# Side-Chain Substitutions in a Minibinder Against DinB

The target is the damage-inducible protein DinB from *Terribacillus*.

Target sequence: MNRSSELPQYYLSSLQYSWHVRYSWLEWCKSIPVTELNKSRTGGQGSILETLLHIIDVENSWINAIRGKNDVPLTIQDYNTLASVEEISTQTMEMADTFIREELPHLQIDKEINVSWDDSKYSVDSILHHIIFHSVHHMGQLSIWARQMNRAPVAISYLSSEVELKGE

Starting binder sequence: SIPLTEEILNAKIALLPLFMKVEQQNEEKADQIVEEYGGGEANAKLEELFSIWNKLYEAAMRIMAGDKAAIQEFMDLIKEMN

A model of the two together, with the target as the first chain:
């Protein structure tokens, strides 16, 4: 396996899948009453809106840690509407996309990163995998809540994305 | 932190599609639960399903951090889900 030329595309494709599913959930939320978006629920990060914001916050914080930027936590106090969560989702996706395409190819993926919220060091590779798994994990909680609300969840199709990445 | 070796990196790359496959299987099980059960019983079974999914995710995160012992835990949880 030629790792040096394939790794940035692997991380990009994986993140692009997570962004596609995230935007599908944001669209799904448009038909949901505000009281249901804010309702405290079992599991996840409190409410539907808080869980979506948490996904975005984790992606934002960890990418910026790799980039050596200060962490600016995304909190429900500042992002308390679906529209505001959509806005920060787009901003975070655009920042992450640019980082993966333009900065990541020049980094050693085993480089260790110090973060402001934890005494531990994390490799670039570890951080990027964490972001992807964390996103998929929390979207699973949204899927359960949708069913508990008697609504169809967002459909997932990782295999289609994986086939498209590898070609046919 | 655990040093990144080619073996660990390859395991992480292989783990992601497996985790996605299990998520898809969980979606199918969740559909069966909703179809077979009603109301509060369906809700309780959905919570139980997600609880096992949470354990699988936590094992995956430990694998991502390089904890090789978590690989066996991950595989054991997959057996339990089936």
């Amino acid at each position: 396996m030629n790792r040096s030329s394939e790794l940035p595309q692997y991380y990009l494709s994986s993140l692009q899948y997570s962004w596609h599913v995230r935007y599908s959930w944001l669209e799904w939320c448009k038909s949901i009453p505000v009281t249901e978006l804010n309702k405290s629920r079992t599991g996840g990060q409190g409410s539907i809106l808080e869980t979506l914001l948490h996904i975005i916050d984790v992606e934002n914080s960890w990418i910026n840690a790799i980039r050596g930027k200060n962490d600016v936590p995304l909190t429900i106090q500042d992002y308390n509407t679906l529209a505001s969560v959509e806005e920060i989702s787009t901003q975070t996706m655009e920042m992450a996309d640019t980082f993966i395409r333009e900065e990541l190819p020049h980094l050693q993926i085993d480089k260790e990163i110090n973060v402001s919220w934890d005494d531990s060091k994390y490799s670039v590779d570890s951080i990027l995998h964490h972001i992807i798994f964390h996103s998929v994990h929390h979207m699973g909680q949204l899927s359960i809540w949708a069913r508990q609300m008697n609504r169809a969840p967002v459909a997932i199709s990782y295999l289609s994305s994986e086939v498209e990445l590898k070609g046919e | 932190s655990i040093p990144l070796t080619e073996e660990i990196l390859n395991a992480k790359i292989a783990l992601l599609p497996l985790f996605m496959k299990v998520e898809q299987q969980n979606e199918e099980k969740a559909d069966q639960i909703v179809e077979e059960y009603g109301g509060g019983e369906a809700n309780a079974k959905l919570e139980e399903l997600f609880s096992i999914w949470n354990k699988l995710y936590e094992a995956a995160m430990r694998i991502m951090a390089g904890d090789k012992a978590a690989i066996q835990e991950f595989m054991d949880l997959i057996k339990e889900m089936n």

Every structure and binding outcome described here comes from computational prediction, and none has been measured.

## Candidate 1: Glu6 to Arg and Phe19 to Leu

Changing binder Glu6 to Arg and Phe19 to Leu is predicted to reduce affinity greatly compared with the starting design, which is the initial baseline. Both positions lie in the binder's first helix. Phe19 rests against target Phe133 and Val136, whereas the smaller leucine reaches only Phe133. Glu6 grazes target Arg3, and arginine, which shares that residue's charge, finds no stable partner. Reduced hydrophobic contact is a plausible cause, although the two substitutions are not separated here. Neither is kept.

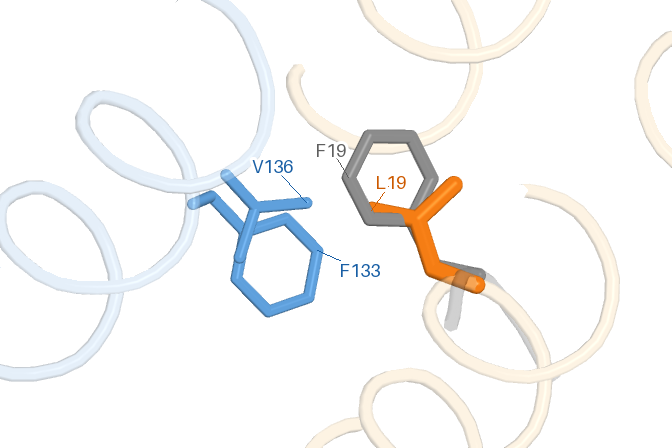
Binder Phe19 to Leu, with the old side chain in gray, the new one in orange, and target Phe133 and Val136 in blue. Only one of the repeated predictions is pictured each time, with dashes for its possible hydrogen bonds; only those that persist from model to model count as bonds in the text.

## Candidate 2: Met20 to Phe and Leu46 to Tyr

This candidate changes binder Met20 to Phe and Leu46 to Tyr, and the predicted verdict is a loss. In the first helix, Phe20 retains methionine's contacts with target Tyr17 and Tyr158 and adds Ile132 and Val136. In the second, Tyr46 meets target Ile144 and Arg147, as leucine does. The contacts do not explain the loss, though one or both rigid rings may fit less comfortably than the aliphatic chains they replace. The baseline stands.

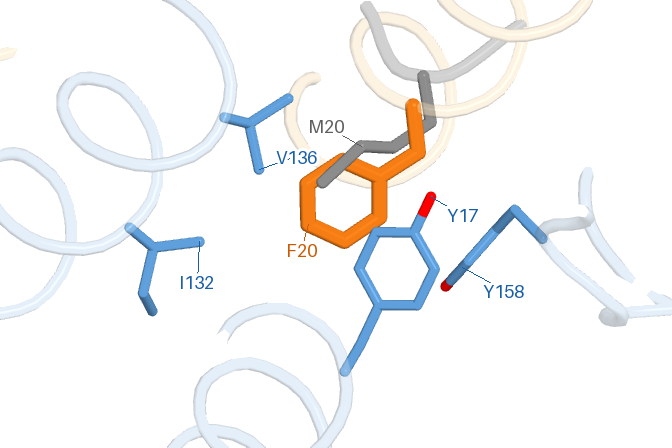
Binder Met20 to Phe, shown with target Tyr17, Ile132, Val136 and Tyr158.

## Candidate 3: Ser1 to Thr and Met20 to Ile

Versus the baseline, a binder with Ser1 to Thr and Met20 to Ile is expected to bind about equally well. Ser1, in the N-terminal loop, has no lasting partner, and threonine only brushes target Glu112 and Lys121. Ile20 stays against target Tyr17 while exchanging Tyr158 for Val136 and Leu165. One set of hydrophobic contacts appears to stand in for another. Neither substitution is carried forward.

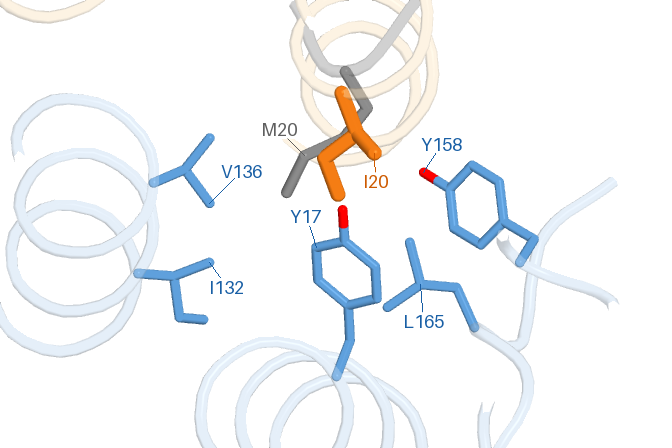
Binder Met20 to Ile among target Tyr17, Ile132, Val136, Tyr158 and Leu165.

## Candidate 4: Leu9 to Ser and Leu15 to Arg

Changing binder Leu9 to Ser and Leu15 to Arg is predicted to reduce affinity relative to the baseline. Leu9, in the first helix, makes glancing contact with target residues including Leu7, Tyr11 and Ile109, none of which serine holds. Leu15 lies against target Phe133, while arginine only skims that ring and Asp125. Both substitutions replace a nonpolar side chain with a polar one, so either could be responsible. Both leucines stay.

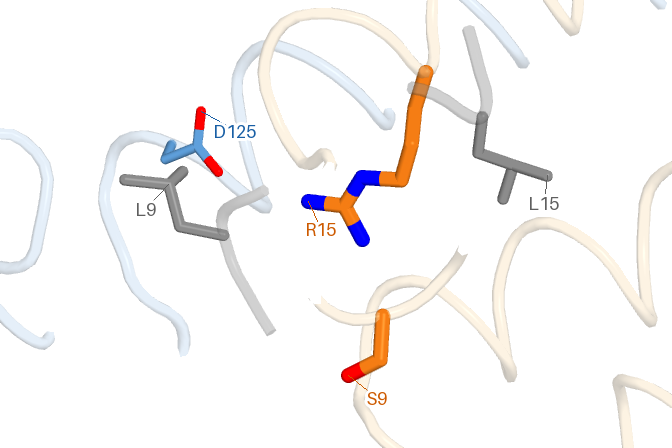
Binder Leu9 to Ser and Leu15 to Arg near target Asp125, with the old binder laid onto the new pose.

## Candidate 5: Leu16 to Arg

For binder Leu16 to Arg, the computed verdict is a loss. This first-helix leucine sits against target Ile132 and Phe133. Arginine keeps Phe133 but leaves Ile132, instead contacting target Tyr10 and forming a hydrogen bond to Ser14. Elsewhere, binder Glu23 gains contact with target Val136, and binder Asn43 with target Gln148. These additions apparently fail to repay the cost of placing a charge in a hydrophobic site, and Leu16 is retained.

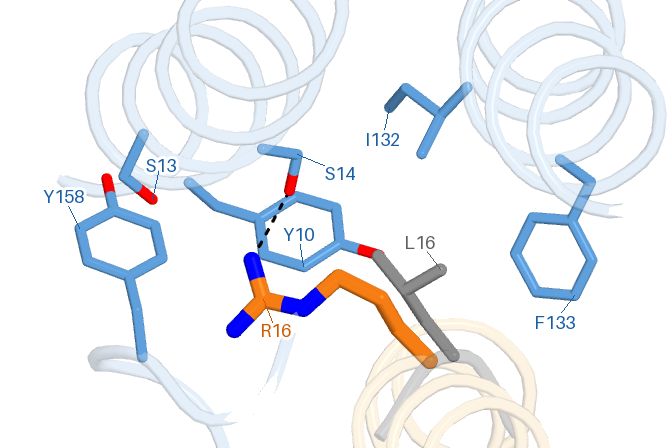
Binder Leu16 to Arg, shown with target Tyr10, Ser13, Ser14, Ile132, Phe133 and Tyr158.

## Candidate 6: Ile13 to Glu

Against the baseline, the binder with Ile13 to Glu is modelled as binding about equally well. Either side chain leans on target Tyr10 from the first helix, perhaps because glutamate's methylene groups can supply some of the same nonpolar surface. The pose also shifts, and binder Asn43 and Phe50 gain contacts with target Gln148 and His137, respectively. The tolerance may therefore not be purely local. The baseline keeps Ile13.

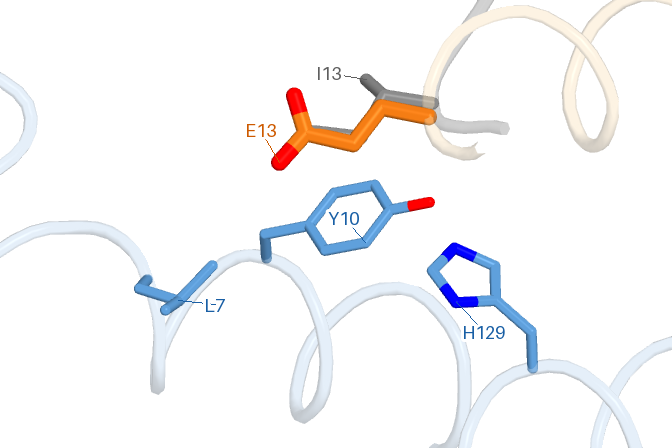
Binder Ile13 to Glu beside target Leu7, Tyr10 and His129.

## Candidate 7: Ser1 to His

Binder Ser1 to His, compared with the baseline, is predicted to preserve affinity. Where serine has no persistent contact, histidine lies against target Glu112 and forms a hydrogen bond with it. Such a bond at a chain terminus may be worth little, since it competes with water and restrains a mobile residue. The substitution is not adopted.

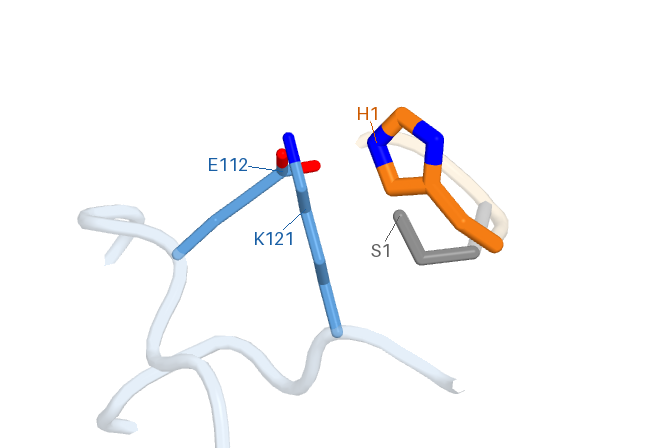
Binder Ser1 to His near target Glu112 and Lys121.

## Candidate 8: Leu4 to Glu

The substitution here is binder Leu4 to Glu, and the predicted verdict is neutral. From the N-terminal loop, leucine contacts target Ile109, Asp110 and Asp125, all of which glutamate releases. Binder Leu15 also loses target Phe133, while binder Asn43 and Phe50 pick up target Gln148 and His137. Either the loop contributes little or the gains offset the losses. The baseline is unchanged.

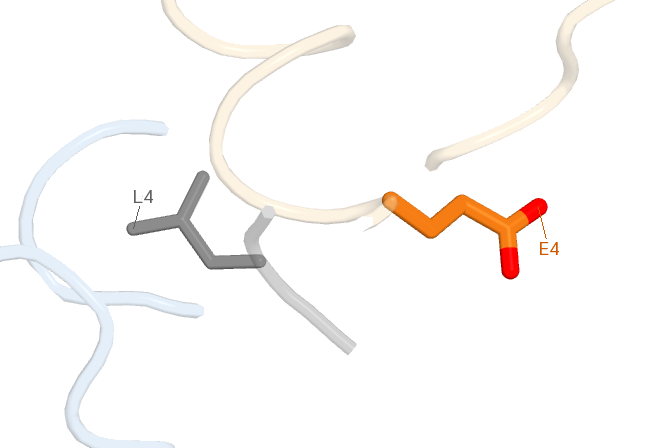
Binder Leu4 to Glu, with the old binder laid onto the new pose and no target residue close enough to be drawn.

## Candidate 9: Phe19 to Ile

Versus the baseline, the binder with Phe19 to Ile is expected to bind worse. Like leucine in candidate 1, isoleucine retains target Phe133 but loses Val136, and this time no second substitution complicates the comparison. The two results suggest that this site needs the reach of the phenyl ring to span both target residues, with hydrophobicity alone being insufficient. Phe19 stays.

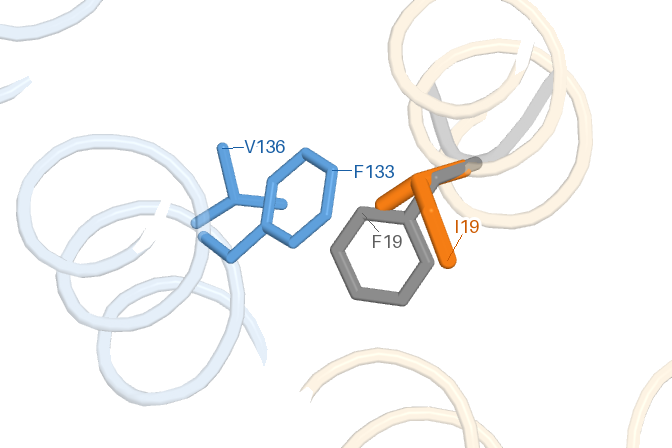
Binder Phe19 to Ile beside target Phe133 and Val136.

## Candidate 10: Met20 to Val

Changing binder Met20 to Val is predicted to leave affinity near that of the baseline. Valine maintains contact with target Tyr17 and trades Tyr158 for Val136 and Leu159. Together with isoleucine in candidate 3, this suggests a hydrophobic patch broad enough to accept several aliphatic shapes. Met20 remains in place.

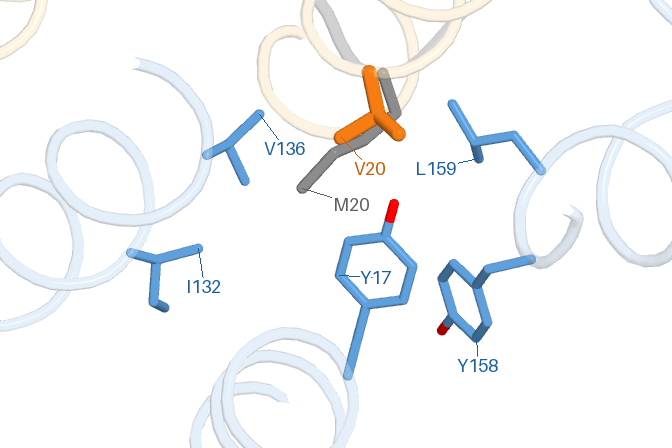
Binder Met20 to Val among target Tyr17, Ile132, Val136, Tyr158 and Leu159.

## Candidate 11: Leu15 to Trp and Asp31 to Trp

This candidate combines binder Leu15 to Trp with Asp31 to Trp, and the computed verdict is a large loss. Despite its size, Trp15 loses leucine's contact with target Phe133 and finds no steady replacement. Farther along the first helix, Trp31 lies against target Arg147 but cannot reproduce aspartate's salt bridge.

The intervening residues also change partners. Binder Met20 leaves target Tyr17, binder Glu23 moves from target Ile156 to His137, and a backbone hydrogen bond between binder Glu27 and target Arg147 disappears. The bulky rings may disturb how the helix seats, though their individual effects are unknown. Both are discarded.

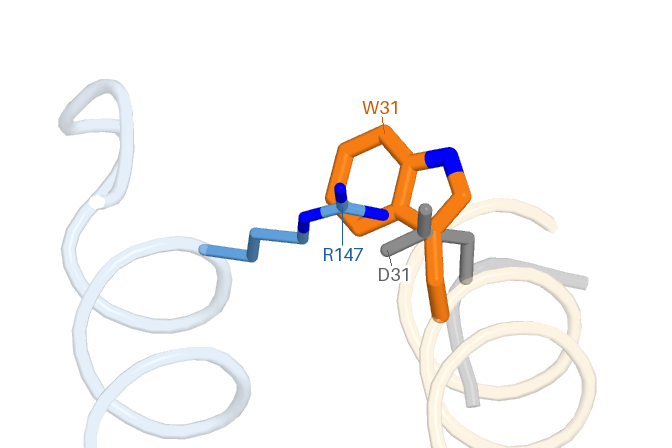
Binder Asp31 to Trp beside target Arg147, with the old binder laid onto the new pose.

## Candidate 12: Gln24 to Arg

Relative to the baseline, the binder with Gln24 to Arg is predicted to bind about equally well. This first-helix glutamine only grazes target Ile156 and Leu159, while the longer arginine settles against Tyr158. Binder Asn43 also gains contact with target Gln148. These contacts may be too peripheral to matter much, and Gln24 is retained.

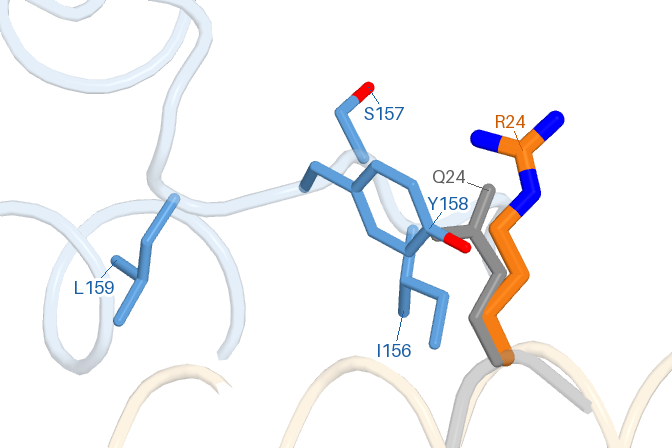
Binder Gln24 to Arg, shown with target Ile156, Ser157, Tyr158 and Leu159.

## Candidate 13: Lys12 to His

Binder Lys12 to His, compared with the baseline, is predicted to enhance affinity greatly. Lys12, in the first helix, forms a salt bridge with target Asp125 and lies against His129. Histidine keeps both partners, now engaging Asp125 through a hydrogen bond, and binder Phe19 gains contact with target His137.

A likely explanation is that the compact imidazole offers both a hydrogen-bond donor and a flat packing surface, while costing less to immobilize and desolvate than lysine. A salt bridge is thus not necessarily the best way to meet a carboxylate. This candidate becomes the baseline.

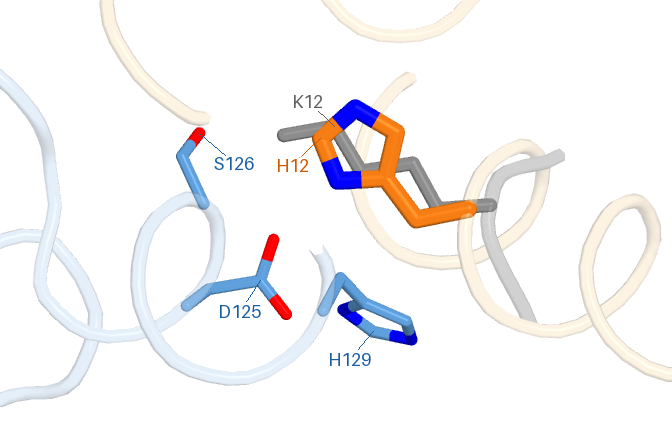
Binder Lys12 to His beside target Asp125, Ser126 and His129.

## Candidate 14: Glu6 to Asp and Gln24 to Tyr

For binder Glu6 to Asp with Gln24 to Tyr, the predicted verdict is a loss against the His12 baseline. In that baseline, Glu6 forms a salt bridge with target Arg3, which the shorter aspartate does not sustain. Tyr24 contacts target Ser160 in place of glutamine's light touch on Ile156. Elsewhere, binder Glu47 loses its hydrogen bond to target Gln148, although binder Asn43 gains a backbone hydrogen bond with that residue. The broken salt bridge may contribute, but neither substitution is tested alone, and neither is kept.

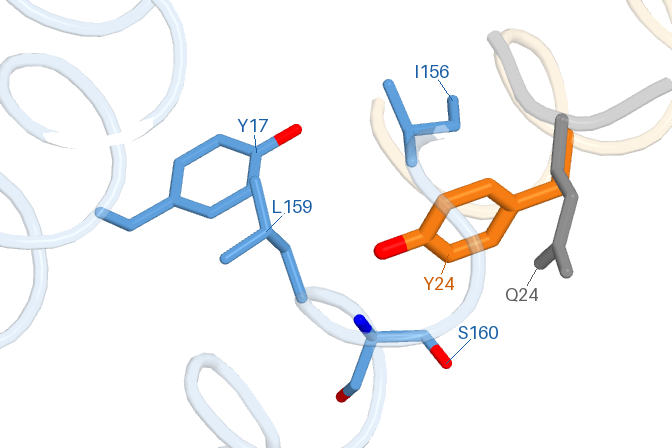
Binder Gln24 to Tyr, shown with target Tyr17, Ile156, Leu159 and Ser160.

## Candidate 15: Asn26 to Val and Glu47 to Ser

Versus the His12 baseline, a binder with Asn26 to Val and Glu47 to Ser is expected to bind better. In the first helix, Asn26 only brushes target Gly140 and Ile144, whereas valine sits against Ile144, pairing two nonpolar side chains. In the second, Ser47 preserves glutamate's hydrogen bond to target Gln148 with a shorter, uncharged group. Binder Glu27 loses its salt bridge to target Arg147, while binder Glu23 and Asp31 gain packing against target Gly140 and Arg147, respectively. The benefit could come from better hydrophobic matching, a less costly hydrogen bond, or both. The pair is carried forward.

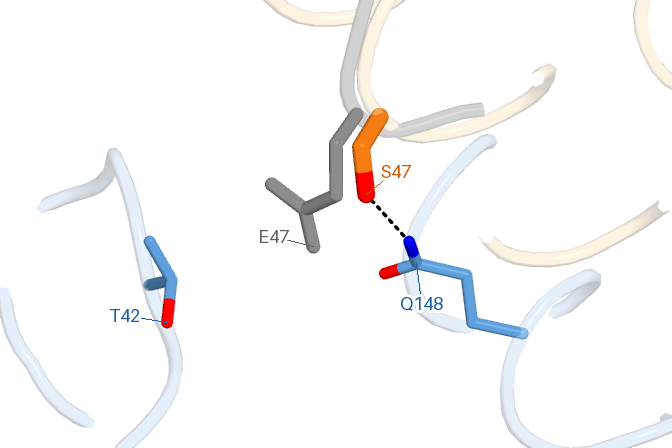
Binder Glu47 to Ser near target Thr42 and Gln148.

## What DinB wants from a binder

The best design overall is candidate 15, which carries Lys12 to His, Asn26 to Val and Glu47 to Ser. It is predicted to bind far better than the starting design, and its interface is modelled with confidence.

Final binder sequence: SIPLTEEILNAHIALLPLFMKVEQQVEEKADQIVEEYGGGEANAKLSELFSIWNKLYEAAMRIMAGDKAAIQEFMDLIKEMN

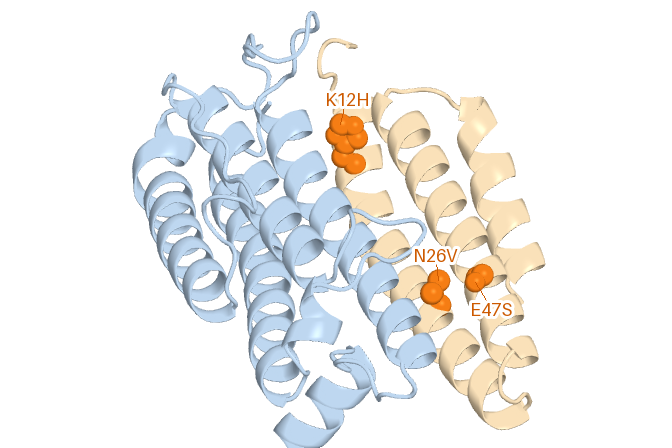
The whole final complex, with the target in pale blue, the binder in pale orange, and side chains that differ from the start as orange spheres.

The predictions favor two binder helices covering the target's helical surface from Asp125 to Gln148. Target Phe133 is the hydrophobic center, surrounded by binder Leu15, Leu16, Phe19, Tyr57, Ala60, Met61 and Met64. Single substitutions support a nonpolar residue at binder position 16 and an aromatic ring at 19, while the case for Leu15 rests on paired changes. Binder Phe50 and Trp53 extend the interface over target Ile144 and His137, although neither is varied.

Around this core, the clearest preference is for histidine at binder position 12, facing target Asp125 and His129. Binder Val26 and Ser47 are favored as a pair, offering a nonpolar group to target Ile144 and a small polar one to Gln148. The best design also retains an acidic residue at binder position 31, opposite target Arg147. Binder positions 1, 4 and 13 tolerate the changes tried, position 20 accepts several aliphatic residues, and position 24 accepts arginine.

The predictions disfavor arginine at binder position 16 and smaller aliphatic residues at 19. With less certainty about the individual causes, they also argue against replacing Glu6, making positions 9 and 15 polar, or introducing bulky aromatic pairs at 15 and 31 or at 20 and 46.